# Substitutions in a minibinder modelled against ATP synthase subunit F

Target, ATP synthase subunit F from Candidatus Bathyarchaeota: MIGYVIGDGDMVTGFRLVGVDGVEVASVDEAKQALDKALALSDVGIIVISQAYSTDPAIRDQIDKVRQERITPLIVELPGSRGQSKYIPISSTISKILGIKI

Starting minibinder, 92 residues: SSEAEIARLKAELNELIDKIKDPEKKIRIIILAQIAEQAAAKGNPEGLRIFYDGLADLSTSPEIKARIRESLRSLDVNYIEMLNLAIEVAKE

Here is the predicted structure of the unmutated complex.
């Protein structure tokens, strides 16, 4: 199963260190565009998105629609983190639990 | 109704999650709860496997681990039971 990460630089860096690709976003508009792109990729089985963006009403509606209409991808929303080092241990654990492969 | 029971169990699980002191346990159950809901809604076999394997790994109770692994063997789509199992593990 291939994963894709949408978040800030700390989150994306943490997941890239364990082989999970992603895109750093700095705004709701960038996050919407990133989510649209990820949903168009047929080989992405799981999207990991920061709650900094997934709480936006438009992004929320899109996530809800995907969950309602599609079997894949799974969408995992992560609460905020404080600093880069916090994501590194969490991303390794999450990647193993979710069975994400490069 | 099933909808009312699901809402009650989700509220109970969220209250238990808020009380978890171990940050790693807390985030793992938050993730697994999201996977459970999505996998149960659409019958995603990979999501069911992630949920049951992840929850069994997290549990410290051999009895609860055995119950979870039995559910994994059948890949049963039973969201109420998935919530009940998550609640048991959150209480540990």
């Amino acid at each position: 199963m291939i994963g894709y990460v949408i978040g800030d630089g700390d989150m994306v860096t943490g997941f890239r260190l364990v082989g999970v690709d992603g895109v750093e976003v700095a705004s709701v508009d960038e996050a919407k565009q990133a989510l649209d792109k990820a949903l168009a990729l047929s080989d992405v089985g799981i999207i990991v998105i920061s709650q900094a963006y997934s709480t936006d009403p438009a992004i929320r509606d899109q996530i809800d629609k995907v969950r309602q209409e599609r079997i894949t991808p799974l969408i995992v929303e992560l609460p905020g983190s404080r600093g880069q080092s916090k994501y590194i241990p969490i991303s390794s654990t999450i990647s193993k639990i979710l069975g994400i492969k490069i | 109704s099933s909808e009312a029971e699901i809402a009650r169990l989700k509220a109970e699980l969220n209250e238990l999650i808020d009380k978890i002191k171990d940050p790693e346990k807390k985030i793992r159950i938050i993730i697994l709860a999201q996977i459970a809901e999505q996998a149960a809604a659409k019958g995603n076999p990979e999501g069911l496997r992630i949920f049951y394997d992840g929850l069994a790994d997290l549990s410290t109770s051999p009895e609860i681990k055995a119950r979870i692994r039995e559910s994994l063997r059948s890949l049963d789509v039973n969201y109420i039971e998935m919530l009940n199992l998550a609640i048991e593990v959150a209480k540990e």

The site combines a hydrophobic surface, formed by target strand residues L74, V76 and L78 and helix residues I94, I97 and L98, with exposed backbone at target Q68, I71, I75 and E77. The binder meets it with helix 2, the following loop and helix 3. All structures and binding outcomes described here come from computational prediction, not measurement.

Each step is compared with the parent, the best design up to that point. Substitutions always refer to the binder and are made together, so their individual effects can only be inferred.

## Step 1: E3P/I50K/S61D

With E3P/I50K/S61D, predicted affinity falls. In helix 3, I50 lies against target I97 and L98, whereas K50 meets target M1 and L98. Binder I35 also loses target V76, so poorer hydrophobic packing may contribute. Positions 3 and 61 make no lasting target contact, and the parent is kept.

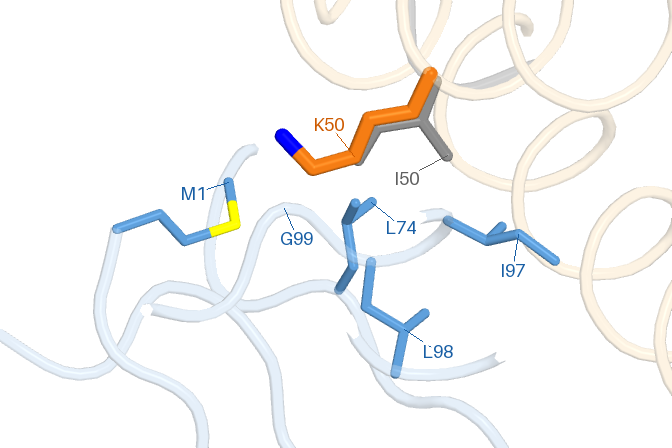
I50K near target M1, I97 and L98, with the old side chain gray, the new one orange and target residues blue. In every panel, a dashed line is a polar contact in that particular model; a bond that most other predictions lack is treated as absent in the text.

## Step 2: L32M/Q34R/E46M

L32M/Q34R/E46M is computed to be strongly unfavorable, and the complex cannot be placed reliably. In the parent, which stands, L32 grazes target I97, Q34 hydrogen-bonds to the backbone of target E77, and E46 touches target M1. A longer, charged arginine may fit the Q34 site poorly, but no dependable contacts confirm this.

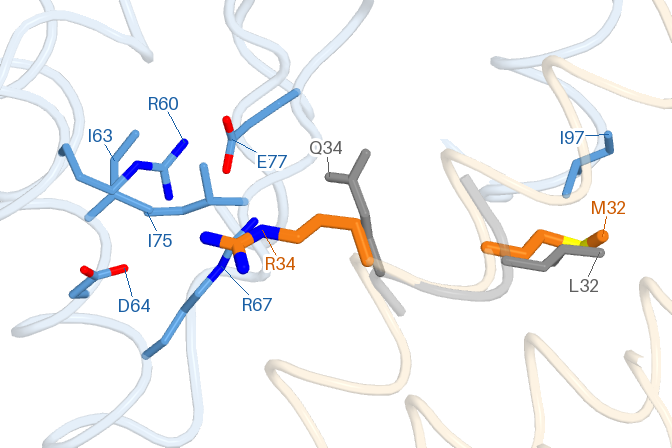
Q34R and L32M laid onto the parent's pose, near target R67, E77 and I97.

## Step 3: R28T/I35V/I50Q

Predicted affinity falls with R28T/I35V/I50Q, which is discarded. In helix 2, T28 touches target I94 where R28 reached T93 and I97, and the shorter V35 shifts from target V76 to L74. Q50 trades packing against target I97 and L98 for a hydrogen bond to the I97 backbone. That bond may not offset the reduced nonpolar coverage.

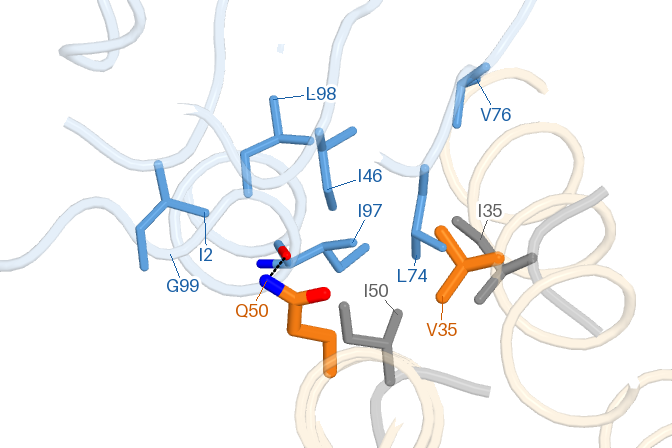
I50Q and I35V near target L74, V76, I97 and L98.

## Step 4: N44M/E46A/G54I

N44M/E46A/G54I brings a large fall in predicted affinity and is dropped. Loop residue N44 bonds to the backbone of target I71; M44, lacking the amide, lies against target L74 and I102 instead. A46 moves from target M1 to I102, and I54 adds contact with target T93 and I97. The pose shifts, and binder I31 and I35 lose target I94 and V76, respectively, suggesting that the new packing displaces the old.

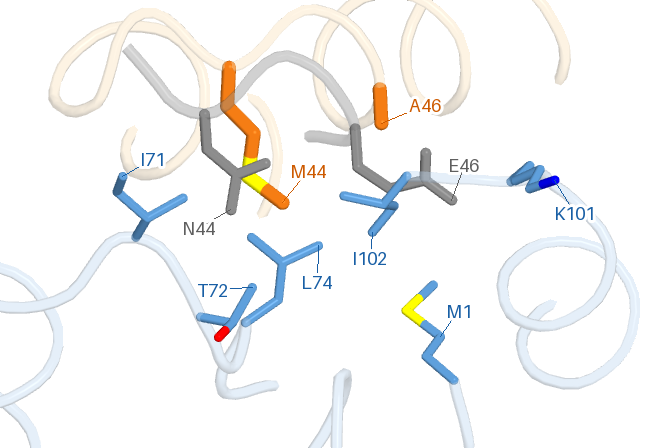
N44M and E46A near target M1, I71, L74 and I102.

## Step 5: E24S/G54A/N78D

The combination E24S/G54A/N78D is computed to be unfavorable. In helix 2, E24 skims target T93, while S24 skims target P89. A54 brings a methyl group just within reach of target I97, and position 78 remains off the interface. Binder I50 loses target L98, a possible cost with little gained in return. The parent is unchanged.

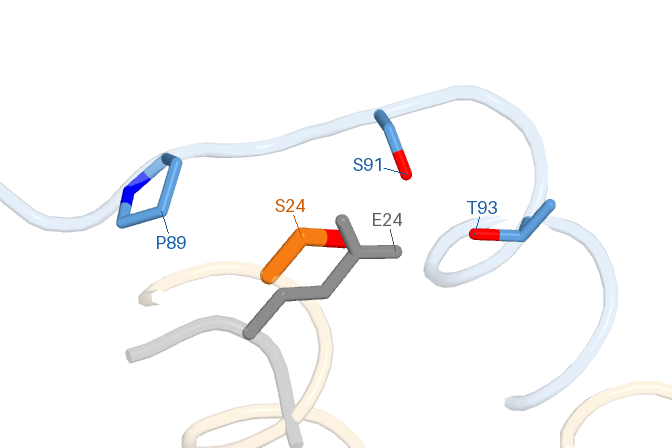
E24S near target P89, S91 and T93.

## Step 6: L32R/I35V/K42E

Predicted affinity falls sharply for L32R/I35V/K42E, which yields no reliable pose and is rejected. The parent's K42 bonds to the backbone of target Q68 at a helix end, where exposed carbonyls typically suit a positive donor. Glutamate cannot serve that role. Placing a charge at position 32 near target I97 and shortening I35 beside target V76 may also matter.

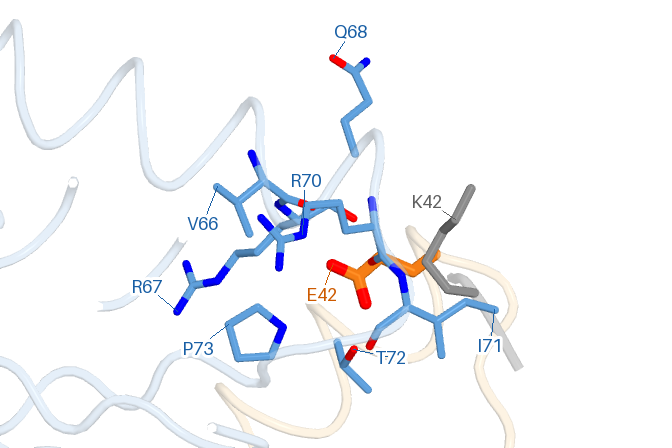
K42E laid onto the parent's pose, near target Q68, R70 and I71.

## Step 7: I35W/K42V/G54Y

I35W/K42V/G54Y is computed to be highly unfavorable, leaving the binding mode uncertain and the parent in place. Valine cannot reproduce the side-chain bond from K42 to the target Q68 backbone. Tryptophan may crowd the space that I35 fills beside target V76, and tyrosine adds bulk where G54 had no stable contact.

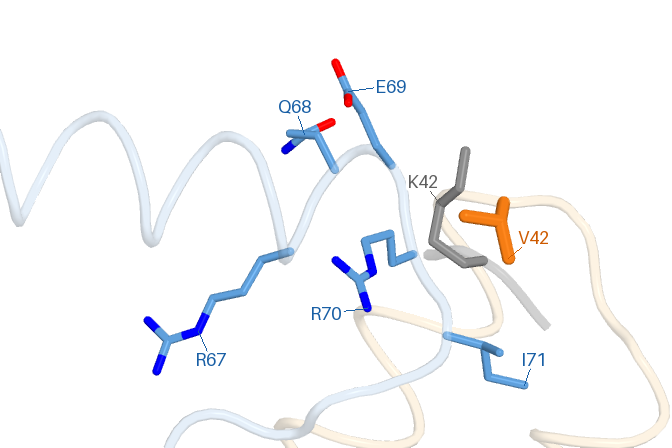
K42V near target Q68, E69, R70 and I71.

## Step 8: E24Q/Q34D/E46D

For E24Q/Q34D/E46D, predicted affinity falls steeply. D34 forms a salt bridge with target R67, but gives up the bond from Q34 to the target E77 backbone and sits near that residue's negative charge. These costs plausibly outweigh the ion pair. Q24 reaches target P89 and D46 retains target M1, while binder R28 and I50 lose target I97 and L98, respectively. The variant is set aside.

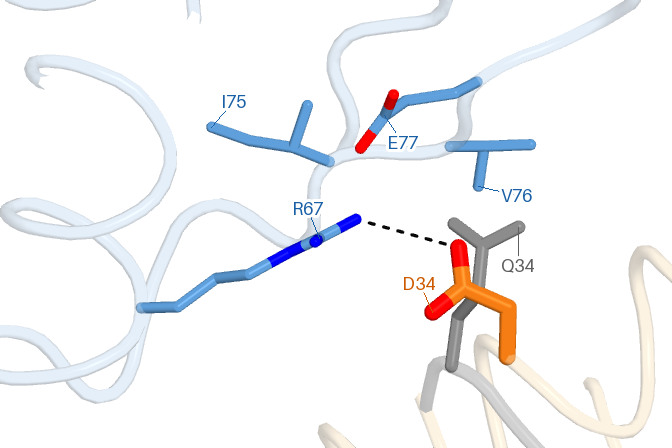
Q34D near target R67, V76 and E77.

## Step 9: E24L/Q34E/I35L

E24L/Q34E/I35L is also computed to be strongly unfavorable and is not retained. Glutamate matches Q34 in size but lacks its amide donor and would bring negative charge toward target E77. Leucines replace E24, marginally in contact with target T93, and I35, beside target V76. With no trustworthy pose, these effects remain unresolved.

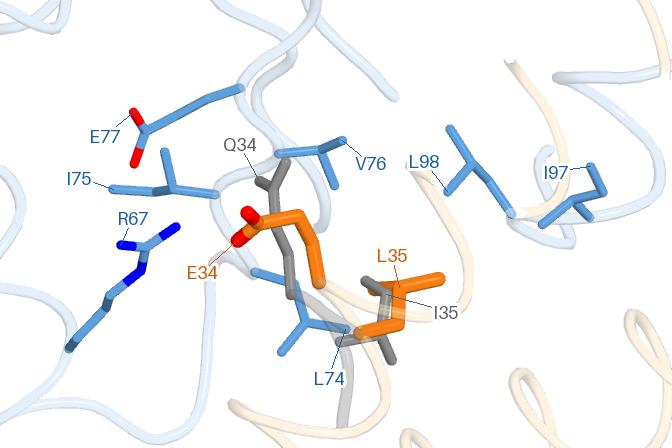
Q34E and I35L near target R67, V76 and E77.

## Step 10: E24S/R28A/I50K

With E24S/R28A/I50K, predicted affinity rises, and this variant becomes the parent. S24 hydrogen-bonds to target S91 and touches P89. A28 meets target I94, replacing the reach of R28 toward T93 and I97. K50 lies along target I46 and I97 and bonds to the I97 backbone, using both its aliphatic stem and its amine. Binder I27 gains target I94 and D57 bonds to target T93, although contacts with target P79 and V76 are lost by I27 and I35, respectively.

E24S and I50K each appeared earlier without these bonds. Removing the long R28 may let the helices settle differently, though no variant isolates this.

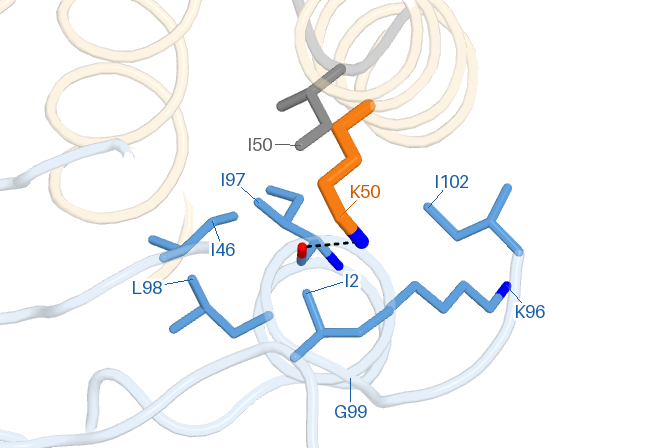
I50K near target I46, I97 and L98.

## Step 11: I30M/G43K/I64L

I30M/G43K/I64L is computed to be favorable and is carried forward as the new parent. In helix 2, I30 touches target L78, while the longer, flexible M30 spans L78 and P79. This wider nonpolar contact is a plausible cause, although loop position 43 and helix 4 position 64 could act indirectly from outside the interface. Binder I27 loses target L78, and D57 loses target T93.

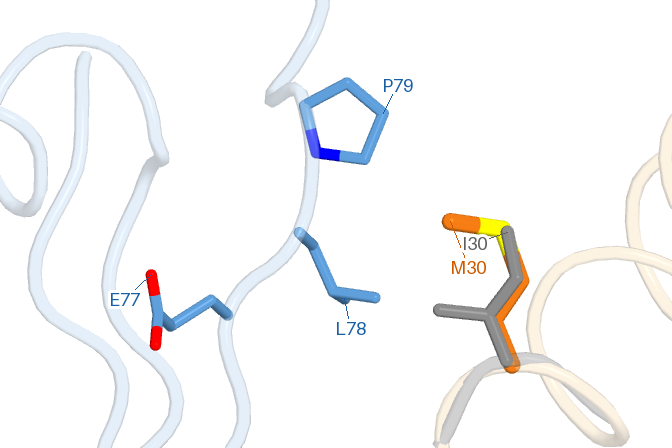
I30M near target E77, L78 and P79.

## Step 12: L75G/N78D/E81D

Predicted affinity falls with L75G/N78D/E81D, so the parent stays. These loop and helix 5 positions have no persistent target contact before or after, and the interface offers no explanation. An effect on the binder's own fold is possible.

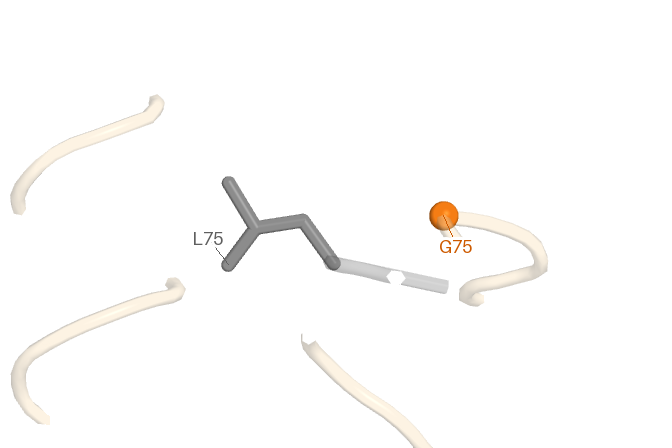
L75G, with no target residue close enough to be drawn.

## Step 13: S24G/Q38H/D57S

S24G/Q38H/D57S produces a large fall in predicted affinity and is discarded. G24 has no hydroxyl to bond with target S91. H38, in helix 2, keeps the contacts of Q38 with target R67 and L74, but bonds to the backbone of target R70 instead of I75. S57 brushes target T93 where D57 brushed K96. Loss of the original hydrogen bonds may be responsible.

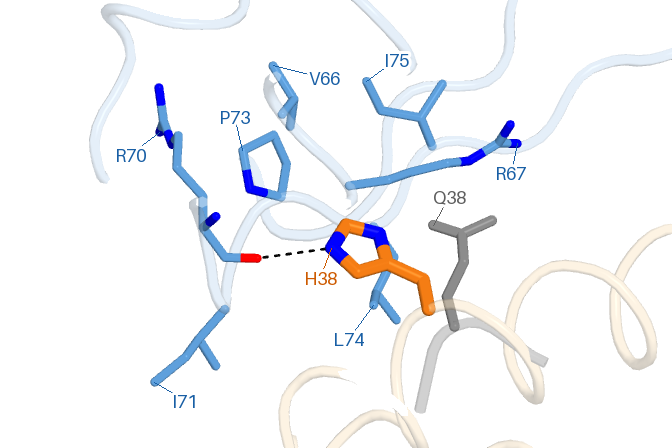
Q38H near target R67, R70, L74 and I75.

## Step 14: I31L/K50M/D57Y

The set I31L/K50M/D57Y is computed to be markedly unfavorable. L31 keeps target V76 and L78 but exchanges L98 for I94. M50 touches target M1, I46 and L98 without lysine's bond to the I97 backbone, and Y57 rests against target T93 and K96. The added nonpolar contact apparently fails to compensate, and the parent is retained.

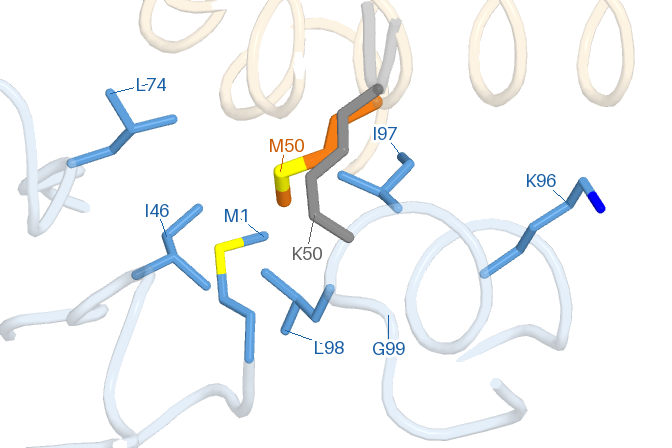
K50M near target M1, I46, I97 and L98.

## Step 15: D53E/G54A/D57S

With D53E/G54A/D57S in helix 3, predicted affinity falls. A54 lies against target I97, which G54 only grazed, S57 shifts a marginal contact from target K96 to T93, and position 53 stays clear of the target. Binder K50 even gains a bond to the target K96 backbone, so the contacts do not readily explain the result. The variant is dropped.

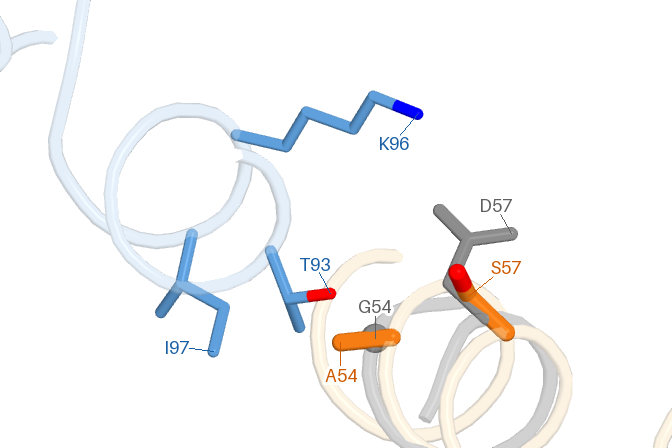
G54A and D57S near target T93, K96 and I97.

## Step 16: S24T/K50E/S71A

Predicted affinity falls sharply with S24T/K50E/S71A, leaving the parent in place. T24 retains a hydroxyl but not the bond to target S91. E50 touches only target M1, losing I46 and the I97 backbone; a carboxylate is probably ill suited to the carbonyls at this helix end. Position 71 is off the interface.

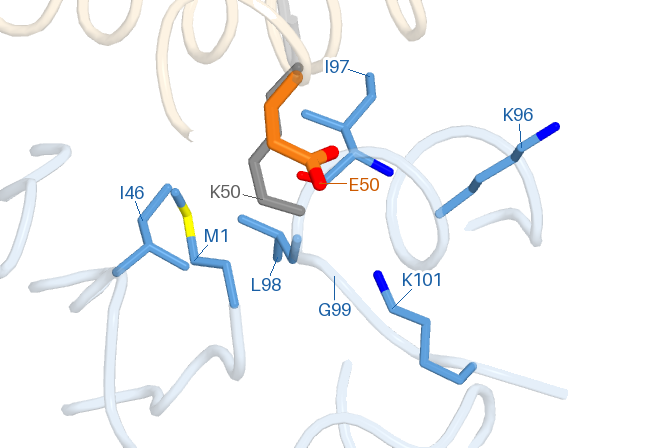
K50E near target M1, I46 and I97.

## Step 17: S24G/E46L/K50I

S24G/E46L/K50I is computed to be unfavorable and is not adopted. G24 loses the bond to target S91, and I50 touches target I97 but loses its backbone bond and the contact with target I46. L46 meets target M1, as E46 did. A regained bond from binder D57 to target T93 seems insufficient compensation.

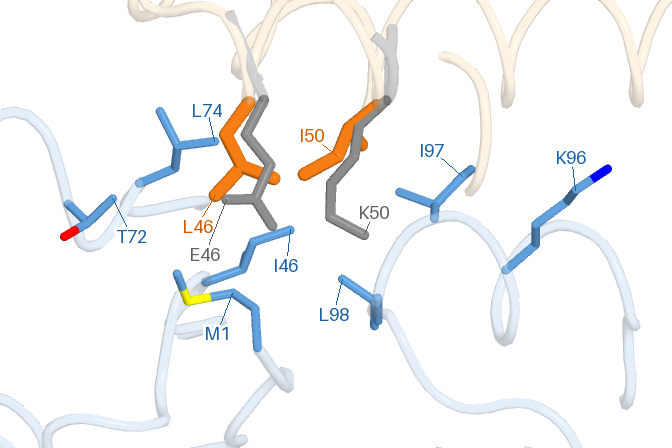
K50I and E46L near target M1, I46 and I97.

## Step 18: S24D/M30I/K50L

For S24D/M30I/K50L, predicted affinity falls and the parent stands. D24 touches target S91 without bonding to it. I30 only skims target E77 and L78, where M30 covered L78 and P79, and L50 leaves target I46 and I97 for M1. Any of these losses could contribute.

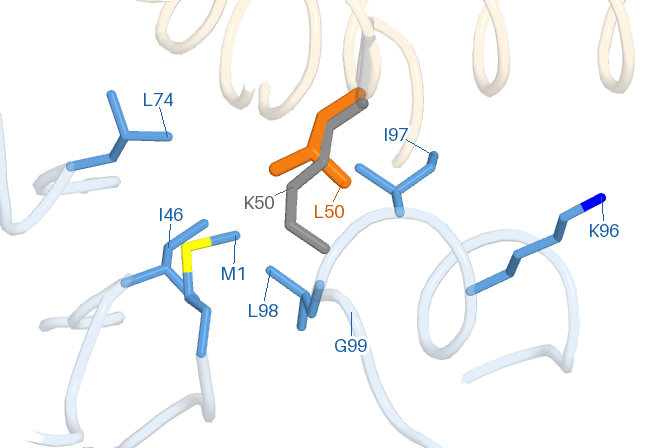
K50L near target M1, I46 and I97.

## Step 19: Q38M/K42Q/K50R

Q38M/K42Q/K50R is computed to be strongly unfavorable and is rejected. M38 stays against target R67 and L74 but loses the bond to the I75 backbone. Q42 bonds to the backbone of target R67 and R70 instead of Q68. R50 preserves lysine's contacts and adds a bond to the target L98 backbone, which suggests, without proving, that the cost lies at position 38 or 42.

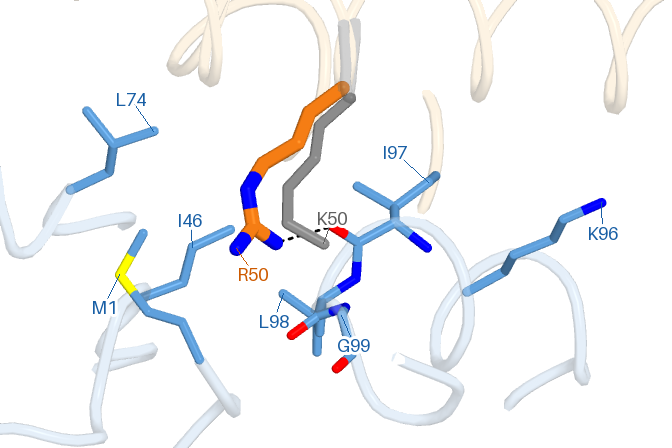
K50R near target I46, I97 and L98.

## Final design and the target's preferences

The best design is the step 11 variant, carrying E24S/R28A/I30M/G43K/I50K/I64L. Its predicted affinity exceeds that of the starting binder, and its interface is modelled with confidence.

Final sequence: SSEAEIARLKAELNELIDKIKDPSKKIAIMILAQIAEQAAAKKNPEGLRKFYDGLADLSTSPELKARIRESLRSLDVNYIEMLNLAIEVAKE

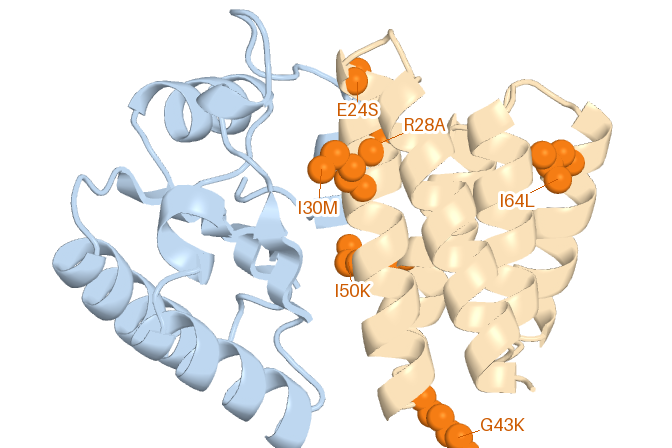
The final complex, with the target pale blue, the binder pale orange and side chains that differ from the start as orange spheres.

The predictions favor a nonpolar face on binder helix 2: I27 against target I94, M30 against L78 and P79, I31 against V76, L78 and L98, L32 against I97, and I35 against L74.

Around this face, they favor side chains that hydrogen-bond to the target backbone: binder Q34 to target E77, Q38 to I75, K42 to Q68, N44 to I71 and K50 to I97. Lysine at position 50 is favored in combination with the small A28 and with S24, which bonds to target S91.

The predictions argue against charge at binder position 34, replacing Q38, K42 or N44, acidic or purely nonpolar replacements for K50, and enlarging G54. Because each of these was tested alongside other substitutions, they remain inferences. Extra nonpolar contact or a new salt bridge is not computed to help in the variants that also lose the original backbone bonds.